An arginine on a strand of beta-hydroxyacyl-ACP dehydratase from Bacteroidota meets the antibody Fv studied here in three ways at once: through a salt bridge, a hydrogen bond and an aromatic ring. All structures, and all verdicts on whether a substitution helps, harms or leaves binding alone, are computed rather than measured.

Target sequence: MLTGDFFNIENLSQDNGSIKADIRLNAGHRIYSGHFPGMPVVPGVCQILIIKEVLCSCESDPALLSEAKVCKFINMMNPSDVSGLTCAITREELPGGGISFSGTLSDTNRTYLKIKGILRKENG

Starting Fv: VH: EVQLVESGGGLVQPGGSLRLSCAASGFTFRFRFDSWVRQAPGKGLEWVASIDITYGTTDYADSVKGRFTISADTSKNTAYLQMNSLRAEDTAVYYCARAYSVGAPFVLWGQGTLVTVSS VL: DIQMTQSPSSLSASVGDRVTITCRASQDISDYLAWYQQKPGKAPKLLIYSASRLQSGVPSRFSGSGSGTDFTLTISSLQPEDFATYYCQQVYSFPLTFGQGTKVEIK

Modelled complex:
Amino acid sequence: MLTGDFFNIENLSQDNGSIKADIRLNAGHRIYSGHFPGMPVVPGVCQILIIKEVLCSCESDPALLSEAKVCKFINMMNPSDVSGLTCAITREELPGGGISFSGTLSDTNRTYLKIKGILRKENG
Amino acid sequence: EVQLVESGGGLVQPGGSLRLSCAASGFTFRFRFDSWVRQAPGKGLEWVASIDITYGTTDYADSVKGRFTISADTSKNTAYLQMNSLRAEDTAVYYCARAYSVGAPFVLWGQGTLVTVSS
Amino acid sequence: DIQMTQSPSSLSASVGDRVTITCRASQDISDYLAWYQQKPGKAPKLLIYSASRLQSGVPSRFSGSGSGTDFTLTISSLQPEDFATYYCQQVYSFPLTFGQGTKVEIK
Repeated sequence: MLTGDFFNIENLSQDNGSIKADIRLNAGHRIYSGHFPGMPVVPGVCQILIIKEVLCSCESDPALLSEAKVCKFINMMNPSDVSGLTCAITREELPGGGISFSGTLSDTNRTYLKIKGILRKENG
Repeated sequence: EVQLVESGGGLVQPGGSLRLSCAASGFTFRFRFDSWVRQAPGKGLEWVASIDITYGTTDYADSVKGRFTISADTSKNTAYLQMNSLRAEDTAVYYCARAYSVGAPFVLWGQGTLVTVSS
Repeated sequence: DIQMTQSPSSLSASVGDRVTITCRASQDISDYLAWYQQKPGKAPKLLIYSASRLQSGVPSRFSGSGSGTDFTLTISSLQPEDFATYYCQQVYSFPLTFGQGTKVEIK
């Protein structure tokens, strides 16, 4: 779980299949201690986990698993450079009970990640 | 939508104990940061205690440290404040409040429950 | 501990007035600052978070500014429903602390 440690959700809104979360990165996190001074980089796996954790936190069934089908990393994310990081997700229920989603991480200036994936029930 | 409902307030003598409950109704987002904020009659807001649900870490105001204990039952979506060794200055309306994460604002508040500590 | 000092403690204003309330932190809190409105007998309500971001459902006549130690809440044209007590709060570090409040009264 990265929420509360690597990043925090500052605020969130949901409207009819759309989720928008305001994200604060912990730029002082120990994960960056091995990076060049002034050039820390948010690992791609951590960016995917931000989207996954926001999405799963908004689902009533916490047993759902997520599977990333397509990931496109567009810009390098320096946690000290990010201004107003936003996680935006759209989701749709599939026939048979799965959930299809698209997600982005962006700030006021650039997009960092676009992802598409599916939530599935853990035991279903 | 989500509502917070406090309960457990009442009249108690100095040195007594009370347990406050804060139950969430509605099933939307899992809030990770639960807090209690109190307001003495005619006075301002005072933060009392918080729990980070994810890590179980707790923080307390100096005025209540060692006397009050915050806890949460995630299966009941309920937070608790155990108040021991109560004093007259603990008399206040006690609000529960929630944030999405530590370091976030209190986006959701209950209606408050009155605690009166008097002989 | 970070002390939050609001100014003024109270003010009187007429409907339509522009109202400005300030909040000063005793040390740098970046933009970890929230503003709340409280009416008598009611719970506080979040207005502004991250110093300047408007909470969903809050009228656009409310705005916040500042970073570091000096913060301002502005109501551009006071309405009858805005007569209330306003609190700032820092969420930067424990203990979490509120300003003492600013009561806005009808003139």

The prefixes H: and L: mark the antibody's heavy and light chains, and residues without a prefix belong to the target. Numbering is sequential along each chain and follows no antibody scheme.

The arginine is Arg24, which pairs with L:Asp31, hydrogen-bonds to L:Ser50 and rests against L:Tyr32. Nearby, Asp22 engages L:Tyr49 and L:Arg53. CDR-H3 lies along the strand from Asn8 to Leu12, CDR-H1 reaches the helical residues Ser57 and Cys58, and CDR-H2 meets the target's N-terminal loop. Each mutant is made from, and compared with, the best design so far, called the template.

## Mutant 1: Isoleucine in CDR-H2

H:I53T leaves predicted binding about the same. Neither isoleucine nor the smaller, polar threonine keeps a contact with the target, which may explain the indifference. The starting Fv remains the template.

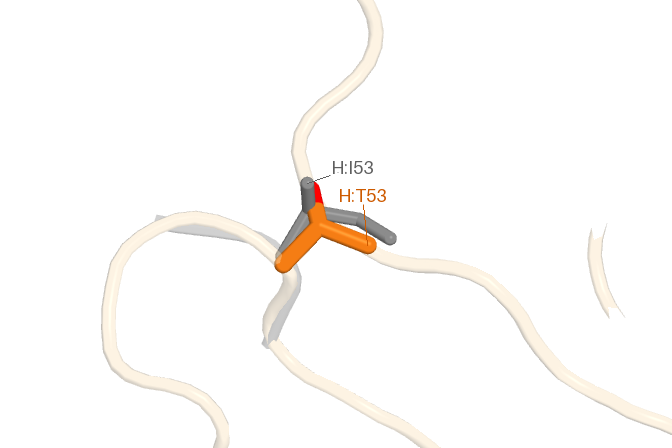
H:I53T, with the old side chain gray and the new one orange; target residues, blue in the close-ups, are too distant to appear here. In every panel, a dashed line is a polar contact in that particular model; the text counts only contacts that most of the models share.

## Mutant 2: Two rings and an aspartate

H:F29Y/H:Y55H/L:D31Q is predicted to bind far worse. In the template, H:Phe29 lies against Ile9, Leu12, Ser57 and Cys58, while H:Tyr55 hydrogen-bonds to the backbone of Met1 and Thr3. The mutant cannot be placed reliably on the target, so its contacts are unknown. A hydroxyl in a largely nonpolar patch, histidine's shorter reach and the loss of the charge facing Arg24 are all possible costs.

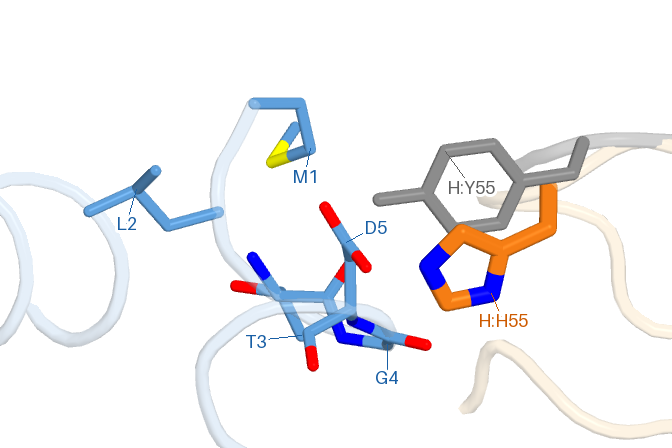
H:Y55H, overlaid on the template's pose beside Met1 through Asp5.

## Mutant 3: Two tyrosines and a serine

With H:Y55W/L:Y32V/L:S50R, the modelled interaction gets much weaker. No dependable complex emerges, but the old contacts suggest reasons. Valine removes the ring that lies against Arg24, and arginine puts a long cation where a small serine bonded to both Glu10 and Arg24. Tryptophan adds bulk beside the N-terminal loop.

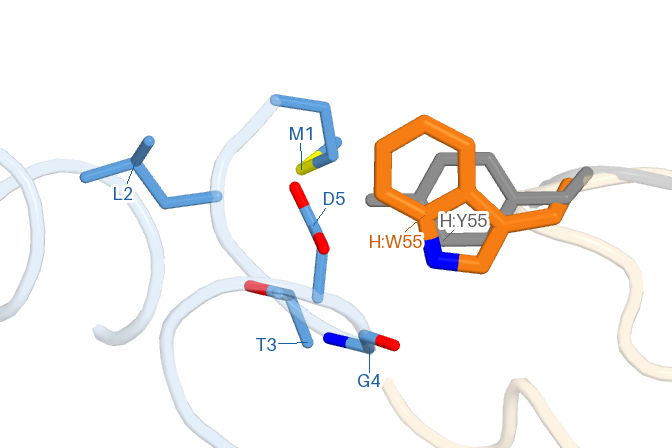
H:Y55W, superimposed on the template's pose with Met1 through Asp5.

## Mutant 4: Proline in CDR-H1

H:F29P is predicted to bind better and becomes the template. Proline keeps phenylalanine's contacts with Leu12 and Cys58 but gives up Ile9 and Ser57. Contacts near the target's N-terminus also shift: Asp5 gains a salt bridge to H:Arg32 and a hydrogen bond to H:Tyr55, and H:Val102 meets Leu2. In exchange, H:Thr54 leaves Met1, and H:Tyr55 loses its backbone bonds to Met1 and Thr3. Because proline restricts its own backbone, it may hold CDR-H1 in a favorable shape while still offering a nonpolar surface.

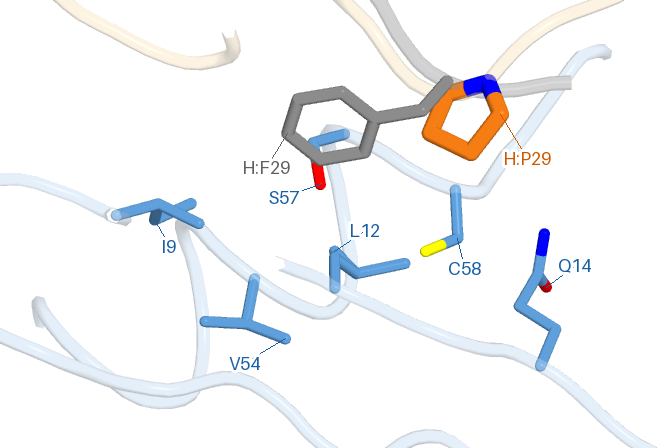
H:F29P among Ile9, Leu12, Ser57 and Cys58.

## Mutant 5: Aspartate, serine and tyrosine

Predicted binding falls sharply with H:D52I/H:S101P/L:Y32R, and the mutant's position on the target is uncertain. H:Ser101 normally touches Asn8 and hydrogen-bonds to the Ile9 backbone, whereas proline has neither a hydroxyl nor an amide hydrogen to offer. Arginine in place of L:Tyr32 could repel Arg24. H:Asp52 has no lasting target contact to lose.

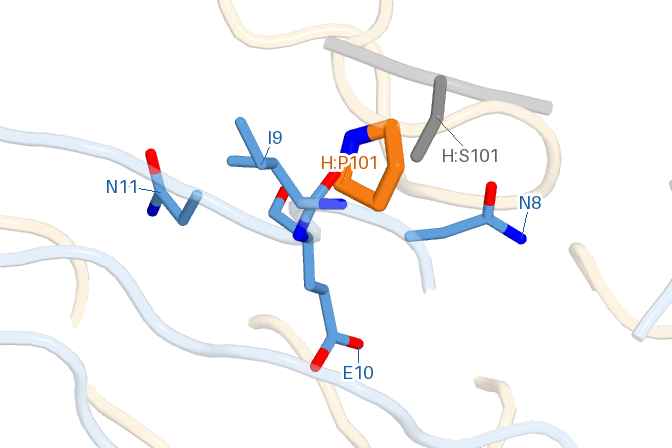
H:S101P, set onto the template's pose alongside Asn8 through Asn11.

## Mutant 6: Phenylalanine, glycine and glutamine

H:F27Y/H:G103M/L:Q55S makes the modelled interaction far weaker. H:Phe27 covers Cys58, Glu59 and Ser60, but tyrosine holds none of these contacts. The hydrogen bond from L:Gln55 to Asn11 also disappears, as the shorter serine only grazes that residue. New packing, of H:Met103 against Met1 and Leu2 and of L:Arg53 against Asp22, apparently fails to compensate.

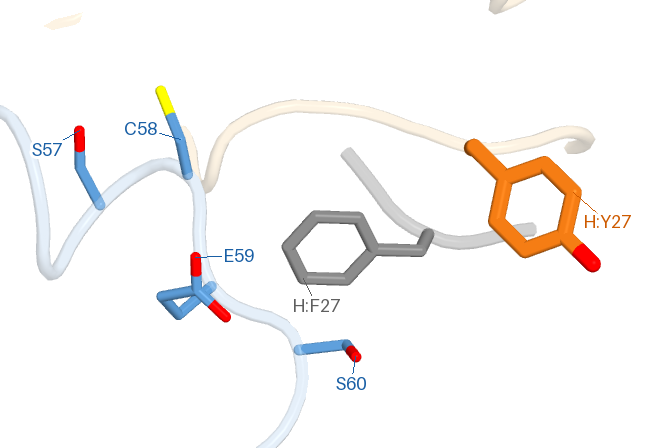
H:F27Y beside Ser57, Cys58, Glu59 and Ser60.

## Mutant 7: Facing the strands

H:Y100K/L:Y49V/L:S50E is predicted to bind much worse and yields no trustworthy arrangement. It removes two rings from the target's strands: H:Tyr100, which covers Ile9, Asn11 and Leu12, and the framework residue L:Tyr49, which lies against Glu10 and Asn11 and bonds to Asp22. Glutamate in place of L:Ser50 may also repel Glu10.

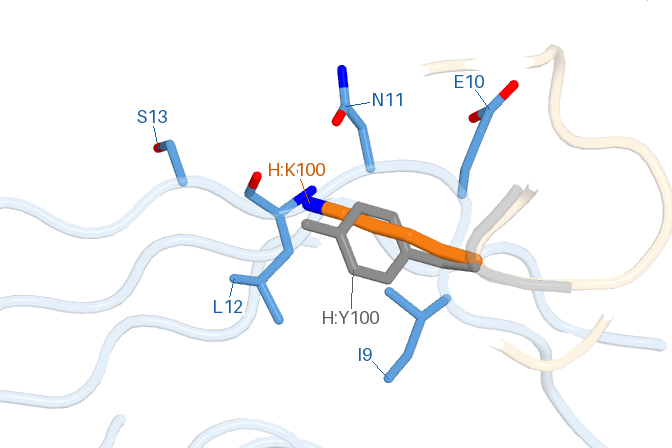
H:Y100K, overlaid on the template's pose near Ile9 through Ser13.

## Mutant 8: Three heavy-chain aromatics

The modelled interaction gets stronger with H:F31M/H:F33L/H:Y55K, and all three substitutions join H:F29P in the template. The contacts do not explain the gain. Positions H:31 and H:33 have no steady hold on the target before or after, and lysine only brushes Gly4 and Asp5, where tyrosine had hydrogen-bonded to Asp5. H:Val102 and L:Phe94 also lose their packing against Leu2.

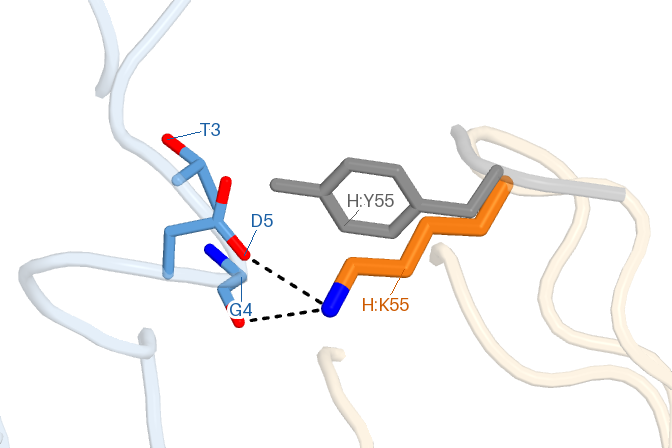
H:Y55K with Thr3, Gly4 and Asp5.

## Mutant 9: Threonine in a new background

Repeated on the new template, H:I53T again makes little difference to predicted binding. The position still has no persistent contact with the target, and the template keeps its isoleucine.

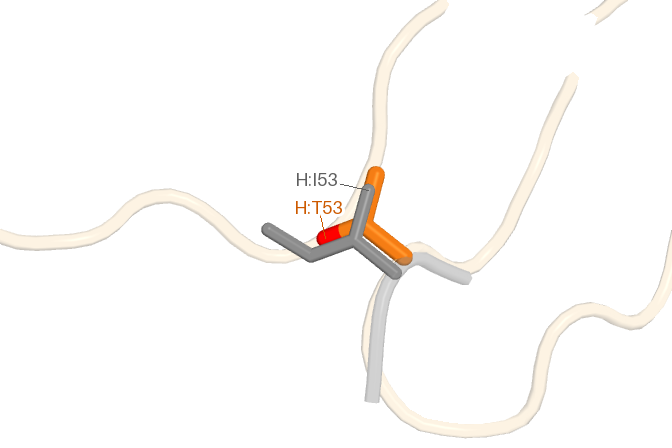
H:I53T, with no target residue near enough to be drawn.

## Mutant 10: Two glutamines and a glycine

H:R30Q/H:G103Q/L:D31G greatly weakens the modelled interaction. H:Gln30 preserves arginine's packing and hydrogen bond with Ser57, as is reasonable for a bond between two backbones. Position H:103 makes only glancing contact either way. The clearest loss is the salt bridge from L:Asp31 to Arg24, a plausible cause, although it is not tested alone.

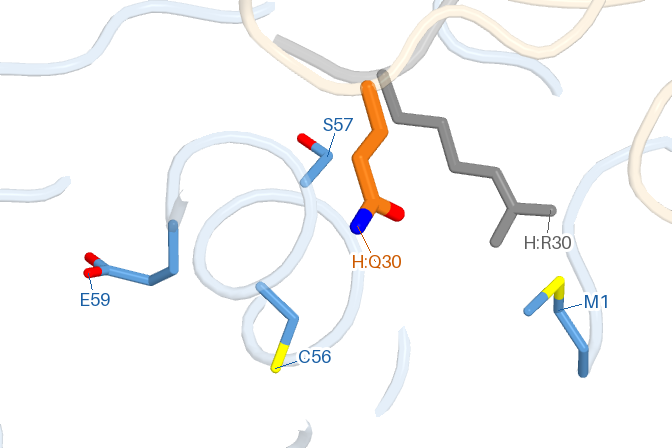
H:R30Q near Met1, Cys56, Ser57 and Glu59.

## Mutant 11: Three packing positions

H:P29V/H:A104K/L:Y32L is predicted to bind far worse, with no reliable structure to inspect. Valine lifts proline's backbone constraint beside Leu12 and Cys58, and leucine removes the flat ring next to Arg24. Lysine might seem a natural partner for Glu10, but H:Ala104 already sits against that residue and there may be no room for a long side chain.

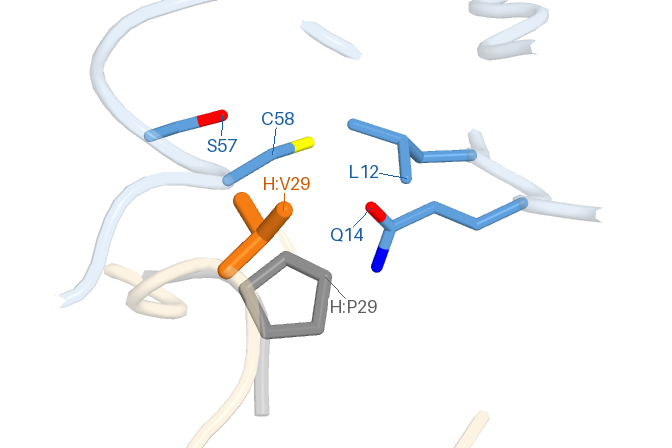
H:P29V, placed on the template's pose among Leu12, Gln14, Ser57 and Cys58.

## Mutant 12: The partners of Asp22

The modelled interaction becomes much weaker with H:S101E/L:Y49F/L:R53T, and the new contacts cannot be assigned. Both partners of Asp22 are altered: L:Tyr49 loses its hydrogen-bonding hydroxyl and L:Arg53 its salt-bridging charge. Glutamate may also be too large for the place of H:Ser101 against Asn8 and the Ile9 backbone.

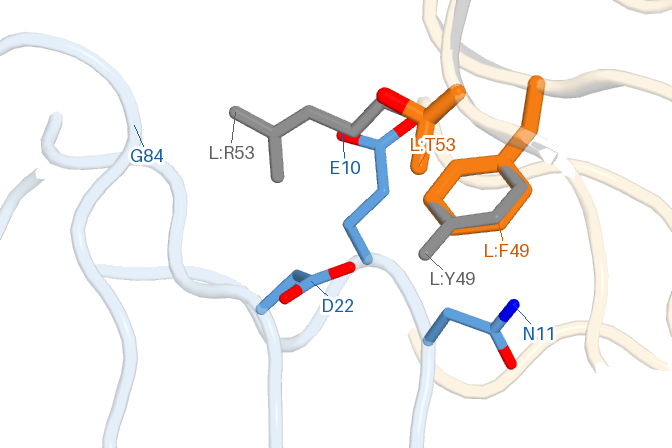
L:Y49F/L:R53T, overlaid on the template's pose with Glu10, Asn11, Asp22 and Gly84.

## Mutant 13: Three nonpolar replacements

H:R32L/H:L33F/L:V91I is predicted to bind about as well as the template, which stays unchanged. H:Arg32 only skims Thr3, whereas leucine settles against Met1 and Thr3, and H:Thr54 gains contact with Gly4. The restored H:Phe33 and the new L:Ile91, like the residues they replace, make no steady contact. Added packing thus need not improve a prediction.

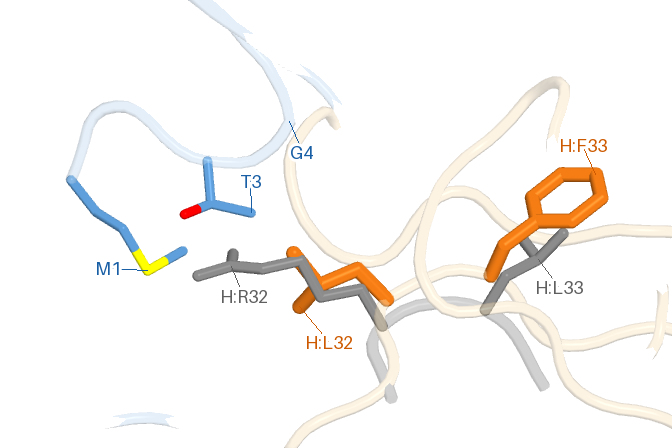
H:R32L/H:L33F with Met1, Thr3 and Gly4.

## Mutant 14: Leucine in CDR-H3

With H:Y100L, the Fv is predicted to bind worse. Leucine touches the same residues as tyrosine, Ile9, Asn11 and Leu12, so the difference probably lies in the quality of the fit. A broad ring with a polar tip may suit this partly polar strand better than a branched aliphatic group.

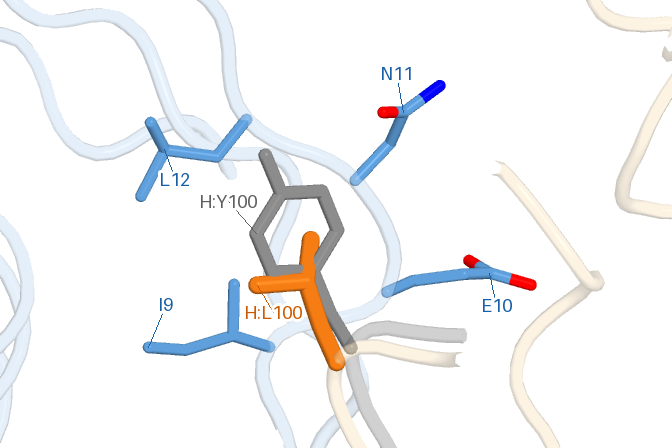
H:Y100L against Ile9, Glu10, Asn11 and Leu12.

## Mutant 15: Two lysines and a threonine

H:F27K/H:R32T/H:S101K gives a far weaker modelled interaction and no well-defined complex. One lysine replaces the ring covering Cys58 through Ser60, and the other may crowd the strand where serine bonds to Ile9. H:Arg32 has only a marginal contact with Thr3 to give up.

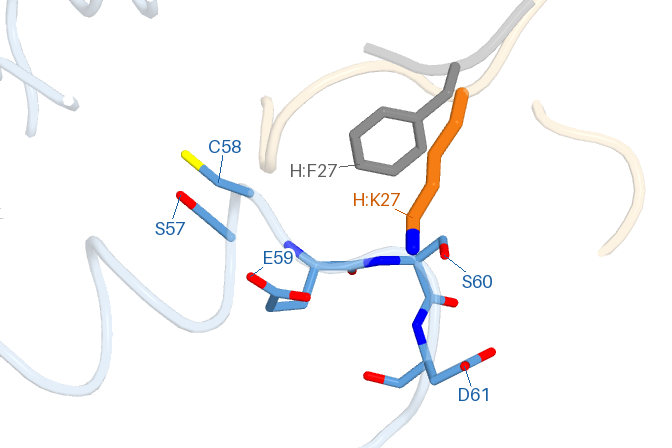
H:F27K, superimposed on the template's pose beside Ser57 through Asp61.

## Mutant 16: Around Glu10 and Asn11

Much worse binding is predicted for H:A104K/H:V107P/L:Y49K, whose placement on the target is unresolved. Both lysines replace residues that lie against Glu10, and L:Tyr49 also engages Asn11 and Asp22. Complementary charge may be a poor substitute for that close fit, although proline at H:107, where valine only grazes Asn11, could instead distort CDR-H3.

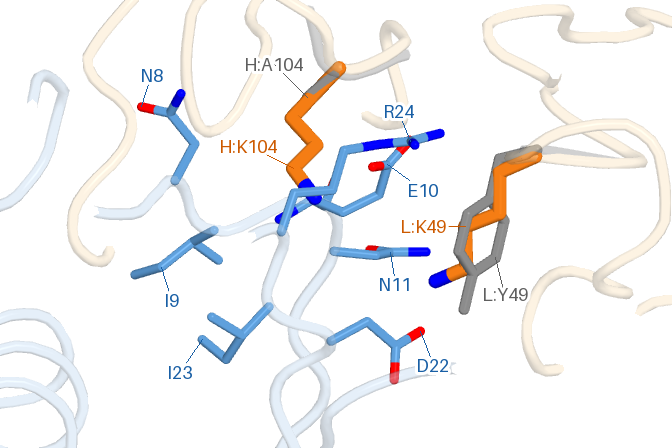
H:A104K/L:Y49K, set onto the template's pose near Glu10, Asn11, Asp22 and Arg24.

## Mutant 17: Tyrosine, threonine and isoleucine

H:R32Y/H:I53T/L:V91I is predicted to bind better, and all three substitutions are kept. H:Tyr32 lies against Met1 and Thr3, where arginine scarcely reached Thr3, and H:Ser101 gains packing and a backbone-to-backbone hydrogen bond with Ile9. Positions H:53 and L:91 remain without steady contacts. A ring may fit the N-terminal loop better than the leucine of mutant 13, but the two mutants also differ at H:33 and H:53, so the gain belongs to the combination.

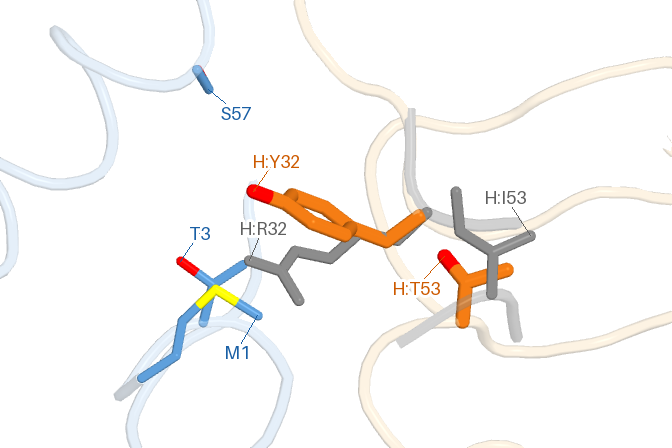
H:R32Y/H:I53T with Met1, Thr3 and Ser57.

## What the target asks of a binder

Mutant 17 is the best design overall. It carries H:F29P/H:F31M/H:R32Y/H:F33L/H:I53T/H:Y55K/L:V91I and is predicted, with a confidently modelled interface, to bind far better than the starting Fv.

Final Fv: VH: EVQLVESGGGLVQPGGSLRLSCAASGFTPRMYLDSWVRQAPGKGLEWVASIDTTKGTTDYADSVKGRFTISADTSKNTAYLQMNSLRAEDTAVYYCARAYSVGAPFVLWGQGTLVTVSS VL: DIQMTQSPSSLSASVGDRVTITCRASQDISDYLAWYQQKPGKAPKLLIYSASRLQSGVPSRFSGSGSGTDFTLTISSLQPEDFATYYCQQIYSFPLTFGQGTKVEIK

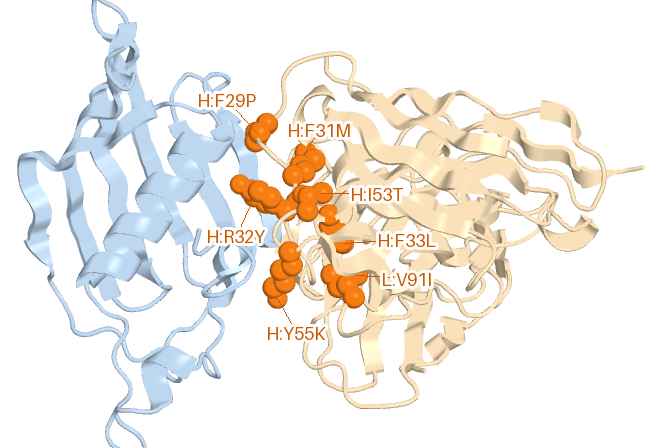
The whole final complex, with the target pale blue, the Fv pale orange and the side chains that differ from the start as orange spheres.

Along the strand from Asn8 to Leu12, the predictions favor tyrosine over leucine at H:100, a small hydrogen-bonding serine at H:101, and compact H:Ala104 and H:Pro105 against Glu10. Around Cys58 they favor phenylalanine at H:27 and proline at H:29, with the H:30 backbone bonded to Ser57. The N-terminal loop appears more accommodating, and in the best model it meets H:Tyr32, H:Thr54 and H:Lys55, which bonds to the Gly4 backbone.

In the light chain, the favored designs all preserve one polar network: L:Asp31, L:Tyr32 and L:Ser50 around Arg24, L:Tyr49 and L:Arg53 at Asp22, and L:Gln55 at Asn11. The predictions argue against dismantling this network, removing the rings that cover the strands, or putting long charged side chains at H:101, H:104 or L:50. Most of these cautions come from combined substitutions, so the firmest single-residue preferences are proline at H:29 and tyrosine at H:100.